# A nanobody against a YjbQ family protein from Acidilobus

An aspartate sits in a loop just beyond a short helix on the target, a YjbQ family protein from Acidilobus. Beside it, the site continues along a strand rich in arginine and histidine. The binder is a nanobody, a single antibody domain with three recognition loops, CDR1 to CDR3. Every structure and effect described here is a computational prediction, judged at the interface and not measured.

Target sequence: MKFINETLDVRTRDRFDVIDVTDRVREFLYRNNVTNGLLMISVPHTTAAVTINEAETGLMDDILTAVKRLFEPGGPWKHNLIDNNAHAHIAASFIGNSRCLAVINGSPKLGRWQRVLLVEMDGPRTRHLELTFIGE

Starting nanobody: QVQLVESGGGLVQAGGSLRLSCAASGSISNVVVQGWYRQAPGKQRELVATIKSDGKTAYADSVKGRFTISRDNAKNTVYLQMNSLKPEDTAVYYCRHKIRDDYDDSYYWGQGTQVTVSS

Residues are numbered sequentially along each chain, without an antibody numbering scheme. Every swap is in the binder, and each variant is compared with the working design, the best one so far.

## Val33→Ser

Val33, in CDR1, rests against that aspartate, the target's Asp83. With serine in its place, predicted binding is much stronger, and this variant becomes the working design.

Ser33 lies against the target's Ile82 and hydrogen-bonds to its backbone. The binder's Val32, Lys52 and Arg100 gain contacts with target Asp83, while its Leu47, Ala58 and Arg96 lose contacts with the helix. A small hydroxyl side chain probably suits this polar backbone better than a branched hydrocarbon.

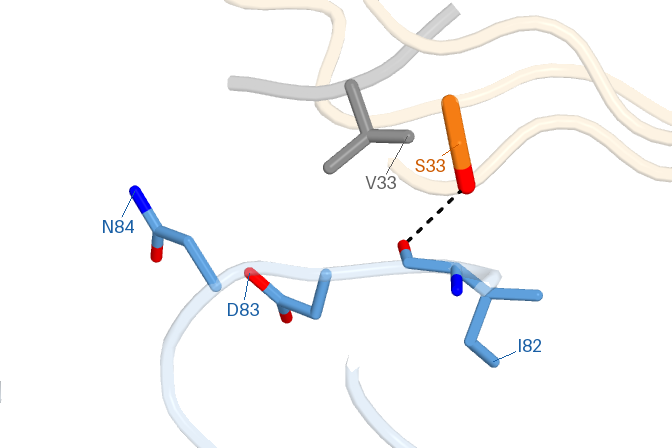
Val33→Ser beside target Ile82, Asp83 and Asn84, with the old side chain gray, the new one orange and target residues blue. Here and below, any dashes link polar atoms that lie close in one sampled model; the text follows the consensus of the predictions, so the two can differ.

## Asp105→Asn

In CDR3, Asp105 forms a salt bridge with the target's Arg125 but also lies near its acidic Asp83 and Asp122. The swap is predicted to be neutral and is not kept.

Asn105 only grazes target Asp83. The binder's Asp104 gains a hydrogen bond to target Thr46, while its Asp102 loses a salt bridge to target Arg11. Relief from repulsion may roughly offset the lost attractions.

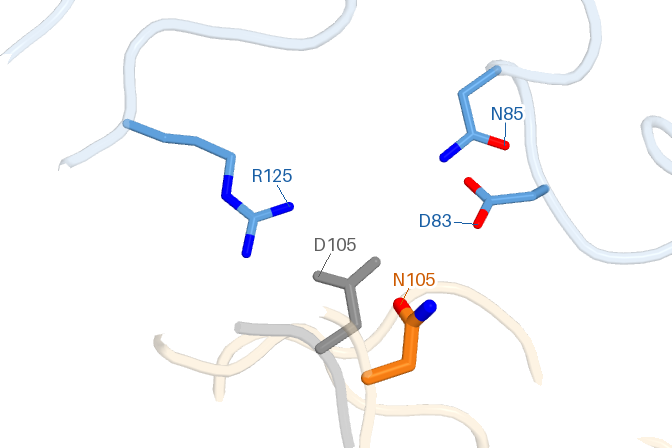
Asp105→Asn with target Asp83, Asn85 and Arg125.

## Asp101→Gly + Tyr103→Asp

Within CDR3, Asp101 skims the target's Arg125, and Tyr103 leans on its His128. Predicted binding is essentially unchanged, so the working design stands.

Gly101 remains marginal, while Asp103 keeps the contact with target His128 and adds a hydrogen bond to it. A polar bond may stand in for the aromatic surface, though the swaps are not separated here.

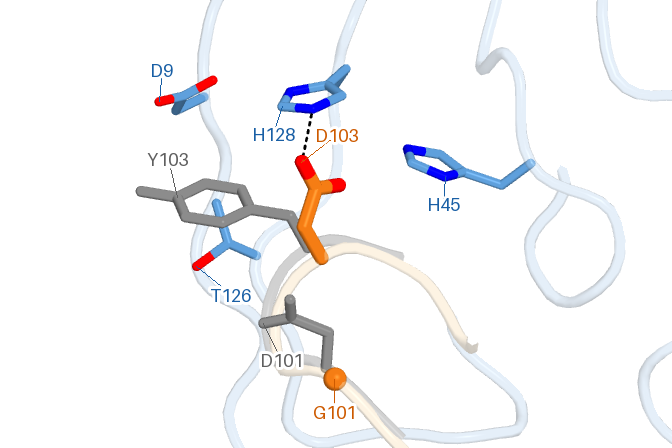
Asp101→Gly + Tyr103→Asp with target Asp9, His45, Thr126 and His128.

## Ser33→Ile

Ser33 touches the target's Ile82 and bonds to its backbone. Isoleucine is predicted to be strongly deleterious, and serine stays.

The variant yields no reliable model of the complex, so its contacts cannot be read. Like the original valine, isoleucine is branched and lacks a hydroxyl, and its extra bulk may crowd the helix.

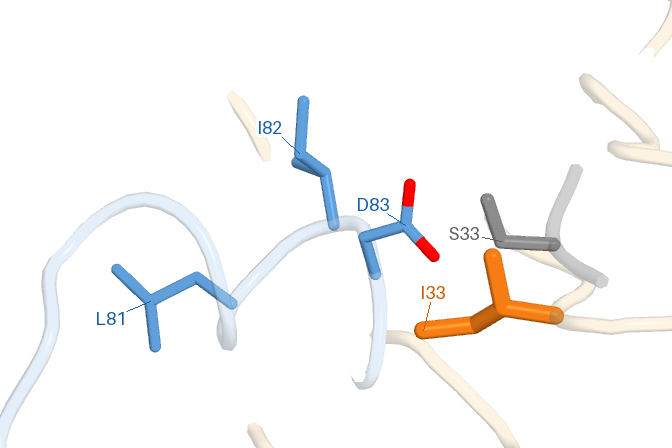
Ser33→Ile with target Leu81, Ile82 and Asp83.

## Val32→Ile

Val32, in CDR1, sits against the target's Asp83. Lengthening it to isoleucine is expected to make little difference, and valine is retained.

Ile32 makes the same contact. The added carbon apparently finds room but nothing useful to touch.

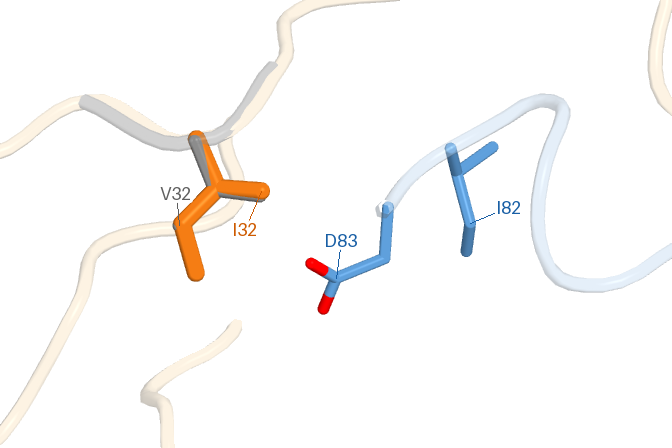
Val32→Ile with target Ile82 and Asp83.

## Thr50→Leu + Lys52→Leu

In CDR2, Thr50 brushes the target's Leu81 and Ile82. Lys52 lies along target Leu81 and hydrogen-bonds to the backbone of Asn80 and Asp83. The double swap is predicted to diminish binding sharply and is dropped.

Neither leucine holds a consistent contact, and the nanobody shifts. Its framework residues Tyr37 and Gln44 now meet the helix, while Val32 and Ser33 lose their hold. Leucine cannot replace lysine's bonds to backbone carbonyls, a plausible cause, although either swap could be responsible.

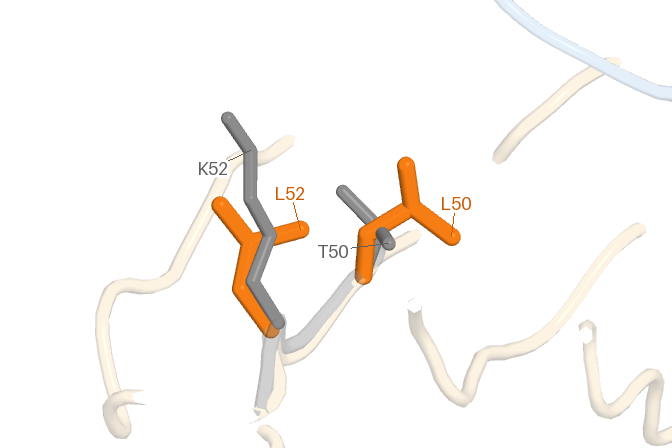
Thr50→Leu + Lys52→Leu, with the old binder laid onto the new pose and no target residue near enough to draw.

## Tyr103→Asn

The ring of Tyr103 rests on the target's His128. Predicted binding with asparagine is about the same, and the swap is not adopted.

Asn103 makes only faint contact with target His45 and the stretch from Arg125 to His128. The ring seems to contribute little in this setting.

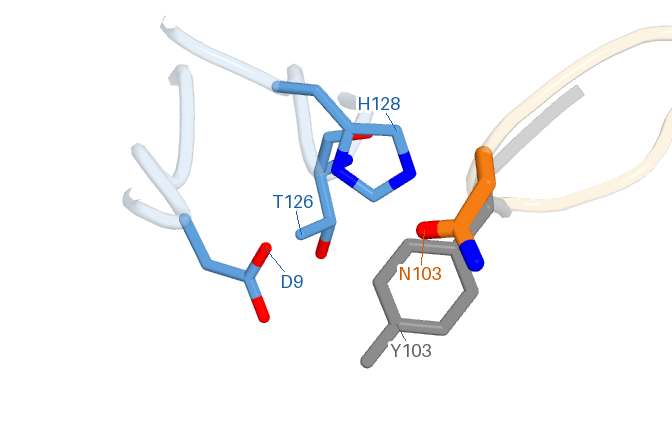
Tyr103→Asn with target Asp9, Thr126 and His128.

## Tyr103→Asp + Asp105→Asn

Tyr103 contacts the target's His128, while Asp105 pairs with its Arg125, close to the like charges of Asp83 and Asp122. Together the swaps are predicted to boost binding, and both enter the working design.

Asp103 hydrogen-bonds to target His128 and, through its own backbone, to Arg127. Asn105 bonds to target Asp83 and Arg125. The binder's Arg100 trades its salt bridge with target Asp83 for bonds to the backbone of Asp122 and Pro124, and its Asp104 gains a bond to target His45.

Each swap appeared earlier in a neutral variant, so the benefit seems to depend on the combination. In effect, a negative charge moves away from the target's acids and toward its basic strand, which may let CDR3 settle better.

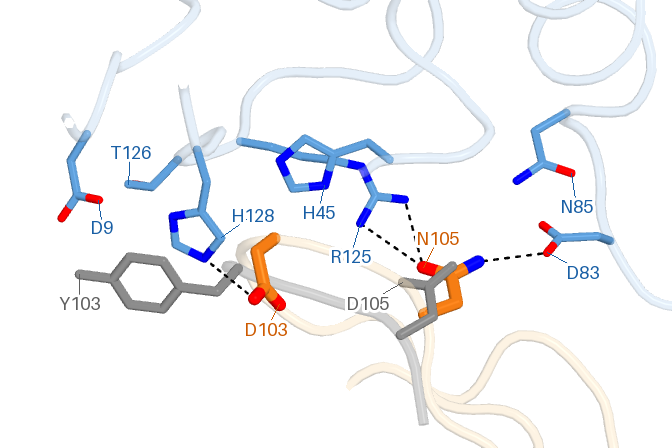
Tyr103→Asp + Asp105→Asn with target Asp9, His45, Asp83, Asn85, Arg125, Thr126 and His128.

## Lys98→His + Asp103→Tyr

Lys98, in CDR3, forms a salt bridge with the target's Asp83 and a hydrogen bond with its His79. Asp103 bonds to target Arg127 and His128. This pair is expected to hurt considerably and is discarded.

His98 still touches target Asp83 and bonds to the Ile82 backbone, but the salt bridge is gone. Tyr103 settles against target Pro44 and His128, and the binder's Asp102 loses its pairing with target Arg11. Weaker charge matching is a likely cause, but it cannot be assigned to either swap alone.

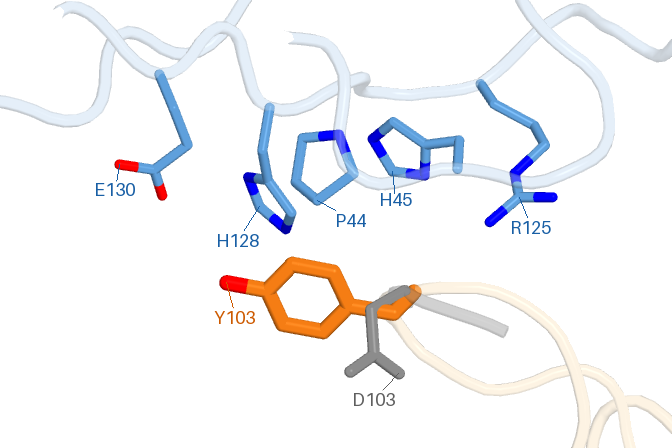
Asp103→Tyr with target Pro44, His45, Arg125, His128 and Glu130, the old binder laid onto the new pose.

## Asp102→Tyr

Asp102, in CDR3, pairs with the target's Arg11 and bonds to its Thr126 through both side chain and backbone. With tyrosine, predicted binding is far weaker, so aspartate remains.

Tyr102 merely skims target His45, Thr126 and His128. The binder's Arg100 also loses its bonds to the backbone of target Asp122 and Pro124. The carboxylate probably anchors the loop in a way a large neutral ring cannot.

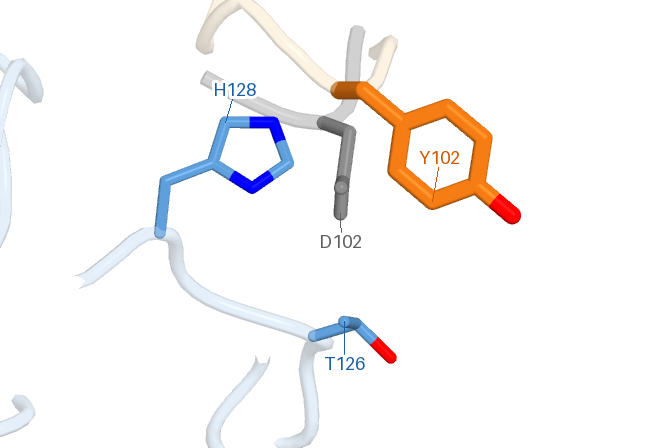
Asp102→Tyr with target Thr126 and His128, the old binder laid onto the new pose.

## Asp103→Ile

Asp103 hydrogen-bonds to the target's His128 and Arg127. Isoleucine is predicted to diminish binding greatly and is not carried forward.

Ile103 lies against target Thr126 and His128, and its backbone bonds to His45. The binder's Arg100 and Asp102 both lose hydrogen bonds. Although this position once held tyrosine at no apparent cost, the loop with Asn105 seems to rely on the aspartate.

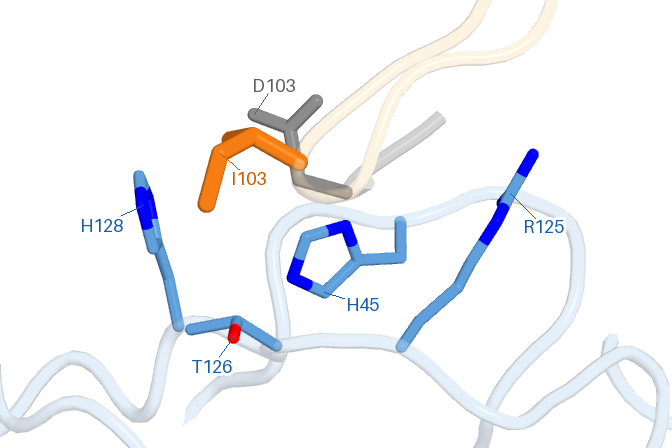
Asp103→Ile with target His45, Arg125, Thr126 and His128.

## Asp102→Asn + Asp103→Ser

These neighboring aspartates engage the target's Arg11 and its strand from Thr126 to His128. Replacing both is predicted to be highly deleterious, and the working design is unchanged.

Asn102 and Ser103 keep only glancing contacts around target Arg125, and the binder's Asp104 loses its bond to target His45. Polarity without charge appears insufficient against this basic surface.

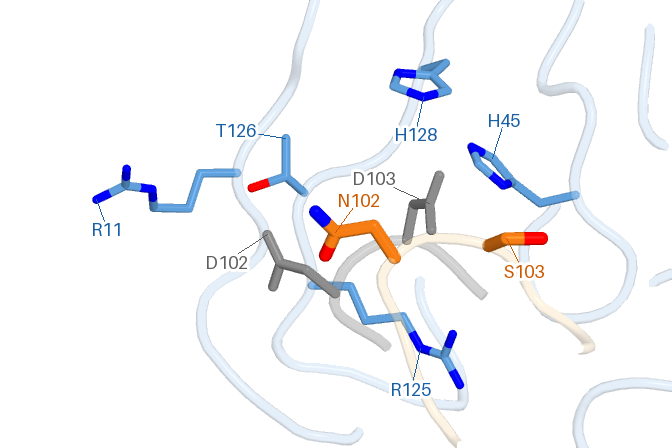
Asp102→Asn + Asp103→Ser with target Arg11, His45, Arg125, Thr126 and His128.

## Val32→Ile + Lys98→Arg

Both Val32 and Lys98 touch the target's Asp83, the lysine forming a salt bridge and also bonding to target His79. The combination is predicted to be neutral and is left aside.

Ile32 preserves the contact and Arg98 the salt bridge, though the bond to target His79 goes. Elsewhere, the binder's Asp103 gains bonds while Asp102 and Asp104 lose some. Keeping a positive charge at position 98 may explain the tolerance.

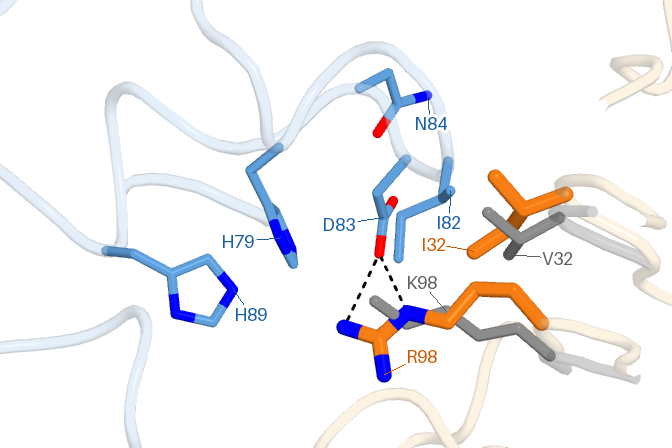
Val32→Ile + Lys98→Arg with target His79, Ile82, Asp83, Asn84 and His89.

## Arg100→Asn + Asp104→His

In CDR3, Arg100 forms a salt bridge with the target's Asp122 and bonds to the backbone from there to Pro124, despite the nearby positive Arg125. Asp104 bonds to target His45 and pairs with Arg127. Predicted binding is much weaker after the swaps, and neither is kept.

No dependable bound arrangement emerges. Removing charges matched to the target is a likely reason, but the share of each swap is unknown.

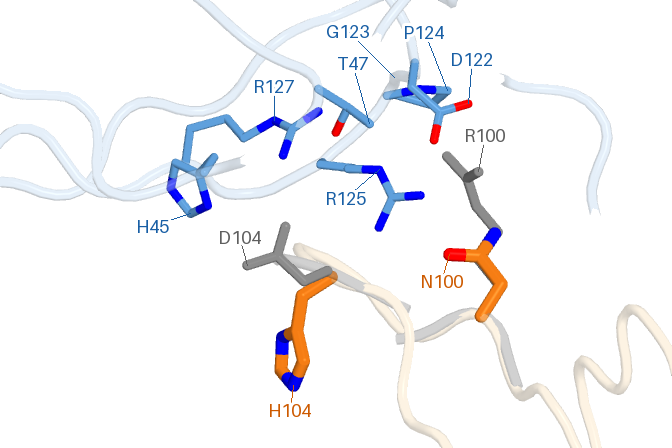
Arg100→Asn + Asp104→His, laid onto the earlier design's pose, with target His45, Thr47, Asp122 to Arg125, and Arg127.

## Lys98→Arg + Asp102→Ser

Lys98 engages the target's His79 and Asp83, while Asp102 holds its Arg11 and Thr126. This variant is expected to hurt binding and is set aside.

Arg98 keeps the lysine's partners and adds target Ile82. Ser102 retains only the backbone bond to target Thr126, and the binder's Asp104 loses its bonds to target His45 and Arg127. Since Arg98 was tolerated alongside Ile32, the missing carboxylate is the likelier cause.

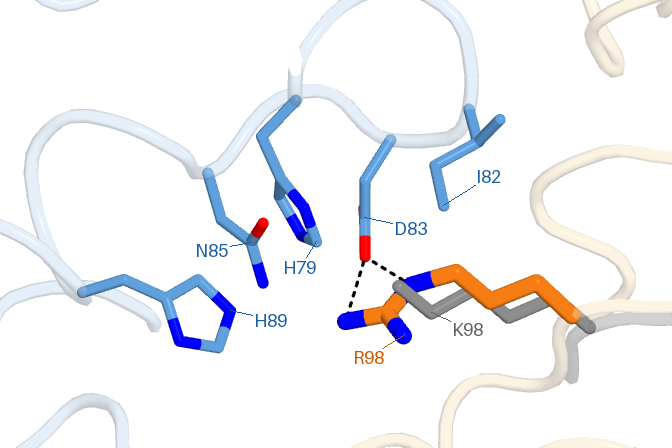
Lys98→Arg with target His79, Ile82, Asp83, Asn85 and His89.

## Ser33→Gly

Ser33 nestles against the target's Ile82, bonded to its backbone. Removing the side chain is predicted to be severely deleterious, so serine is retained.

Gly33 hardly reaches target Ile82, and over in CDR3, Asp102 loses its hold on target Arg11 and Thr126. Small size is evidently not enough. Taken with valine and isoleucine, this suggests that the hydroxyl helps position the whole nanobody.

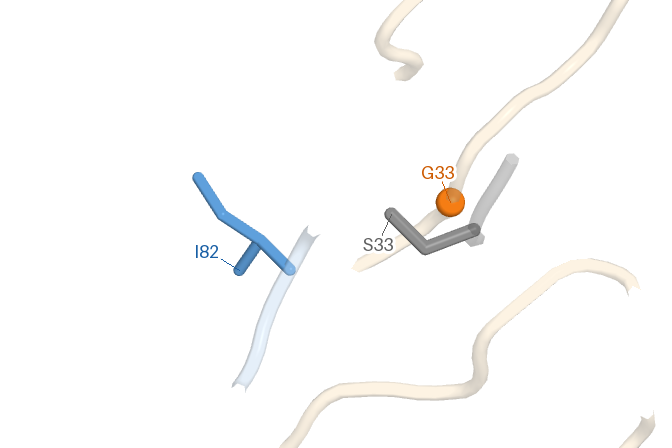
Ser33→Gly with target Ile82.

## Arg100→Leu + Asp104→Glu

Arg100 grips the target's loop from Asp122 to Pro124, and Asp104 links its His45 and Arg127. These swaps are expected to hurt substantially and are not adopted.

Again the complex cannot be modelled with confidence. Glutamate preserves the charge at position 104, which points toward the loss of arginine, although a longer acid could also fit poorly.

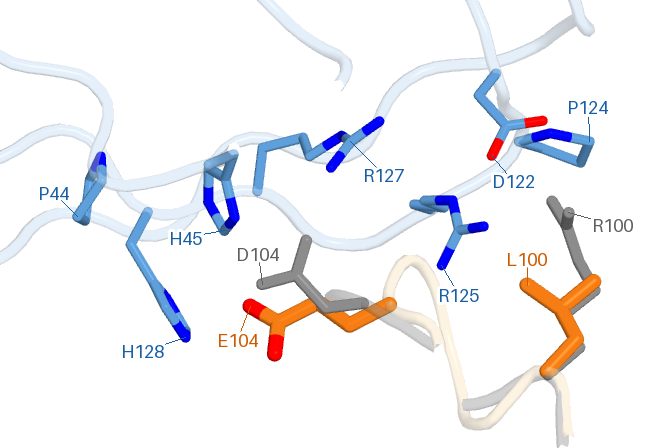
Arg100→Leu + Asp104→Glu, laid onto the earlier design's pose, with target Pro44, His45, Asp122, Pro124, Arg125, Arg127 and His128.

## Asp103→Ser

Asp103 bonds to the target's His128 and, by its backbone, to Arg127. Serine gives weaker predicted binding, and aspartate stays.

Ser103 makes only light contact with target His45, Arg125 and Arg127, probably because it lacks the reach and charge to hold the strand. The loss is smaller than with Asp102→Asn included, suggesting that each aspartate contributes.

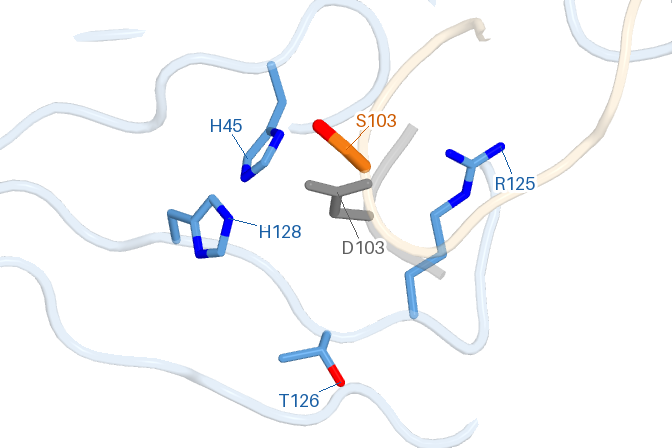
Asp103→Ser with target His45, Arg125, Thr126 and His128.

## What this target wants from a binder

The best design overall carries Val33→Ser + Tyr103→Asp + Asp105→Asn. Its predicted binding is much stronger than that of the starting nanobody, and its interface is modelled with confidence.

Final nanobody: QVQLVESGGGLVQAGGSLRLSCAASGSISNVVSQGWYRQAPGKQRELVATIKSDGKTAYADSVKGRFTISRDNAKNTVYLQMNSLKPEDTAVYYCRHKIRDDDDNSYYWGQGTQVTVSS

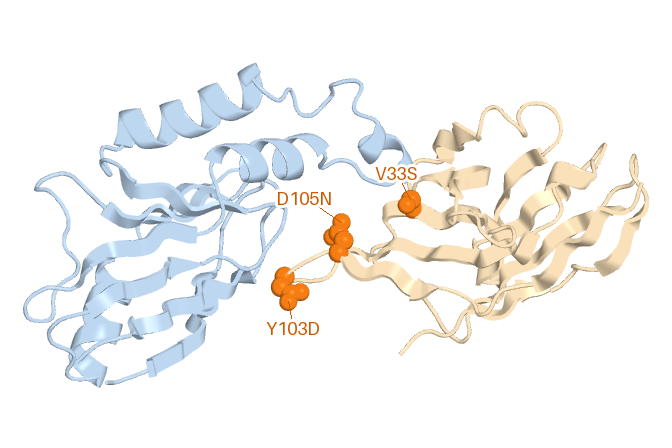
The whole final complex, with the target pale blue, the binder pale orange and side chains that differ from the start as orange spheres.

Around the target's helix and Asp83, the predictions favor hydrogen-bond donors. Binder position 33 does best with serine, which reaches the Ile82 backbone. Position 98 appears to want a positive charge, lysine or arginine, and position 32 accepts valine or isoleucine. Thr50 and Lys52 are best kept, although they were only changed together.

Along the target's loop and basic strand, the predictions favor a precise pattern of charges in CDR3. The binder's Arg100 faces target Asp122, and its aspartates at 102, 103 and 104 face target Arg11, His128, and His45 with Arg127, respectively. Support is most direct for positions 102 and 103, since 100 and 104 were never varied separately. With aspartate at 103, neutral asparagine is favored at 105, between the target's Asp83 and Arg125.

The changes to avoid, by these predictions, are a branched side chain or glycine at 33, leucines in place of the polar CDR2 pair, and removing the charges of the finished CDR3 at positions 98, 100 and 102 to 104. No variant that adds hydrophobic surface improves predicted binding to this largely polar site.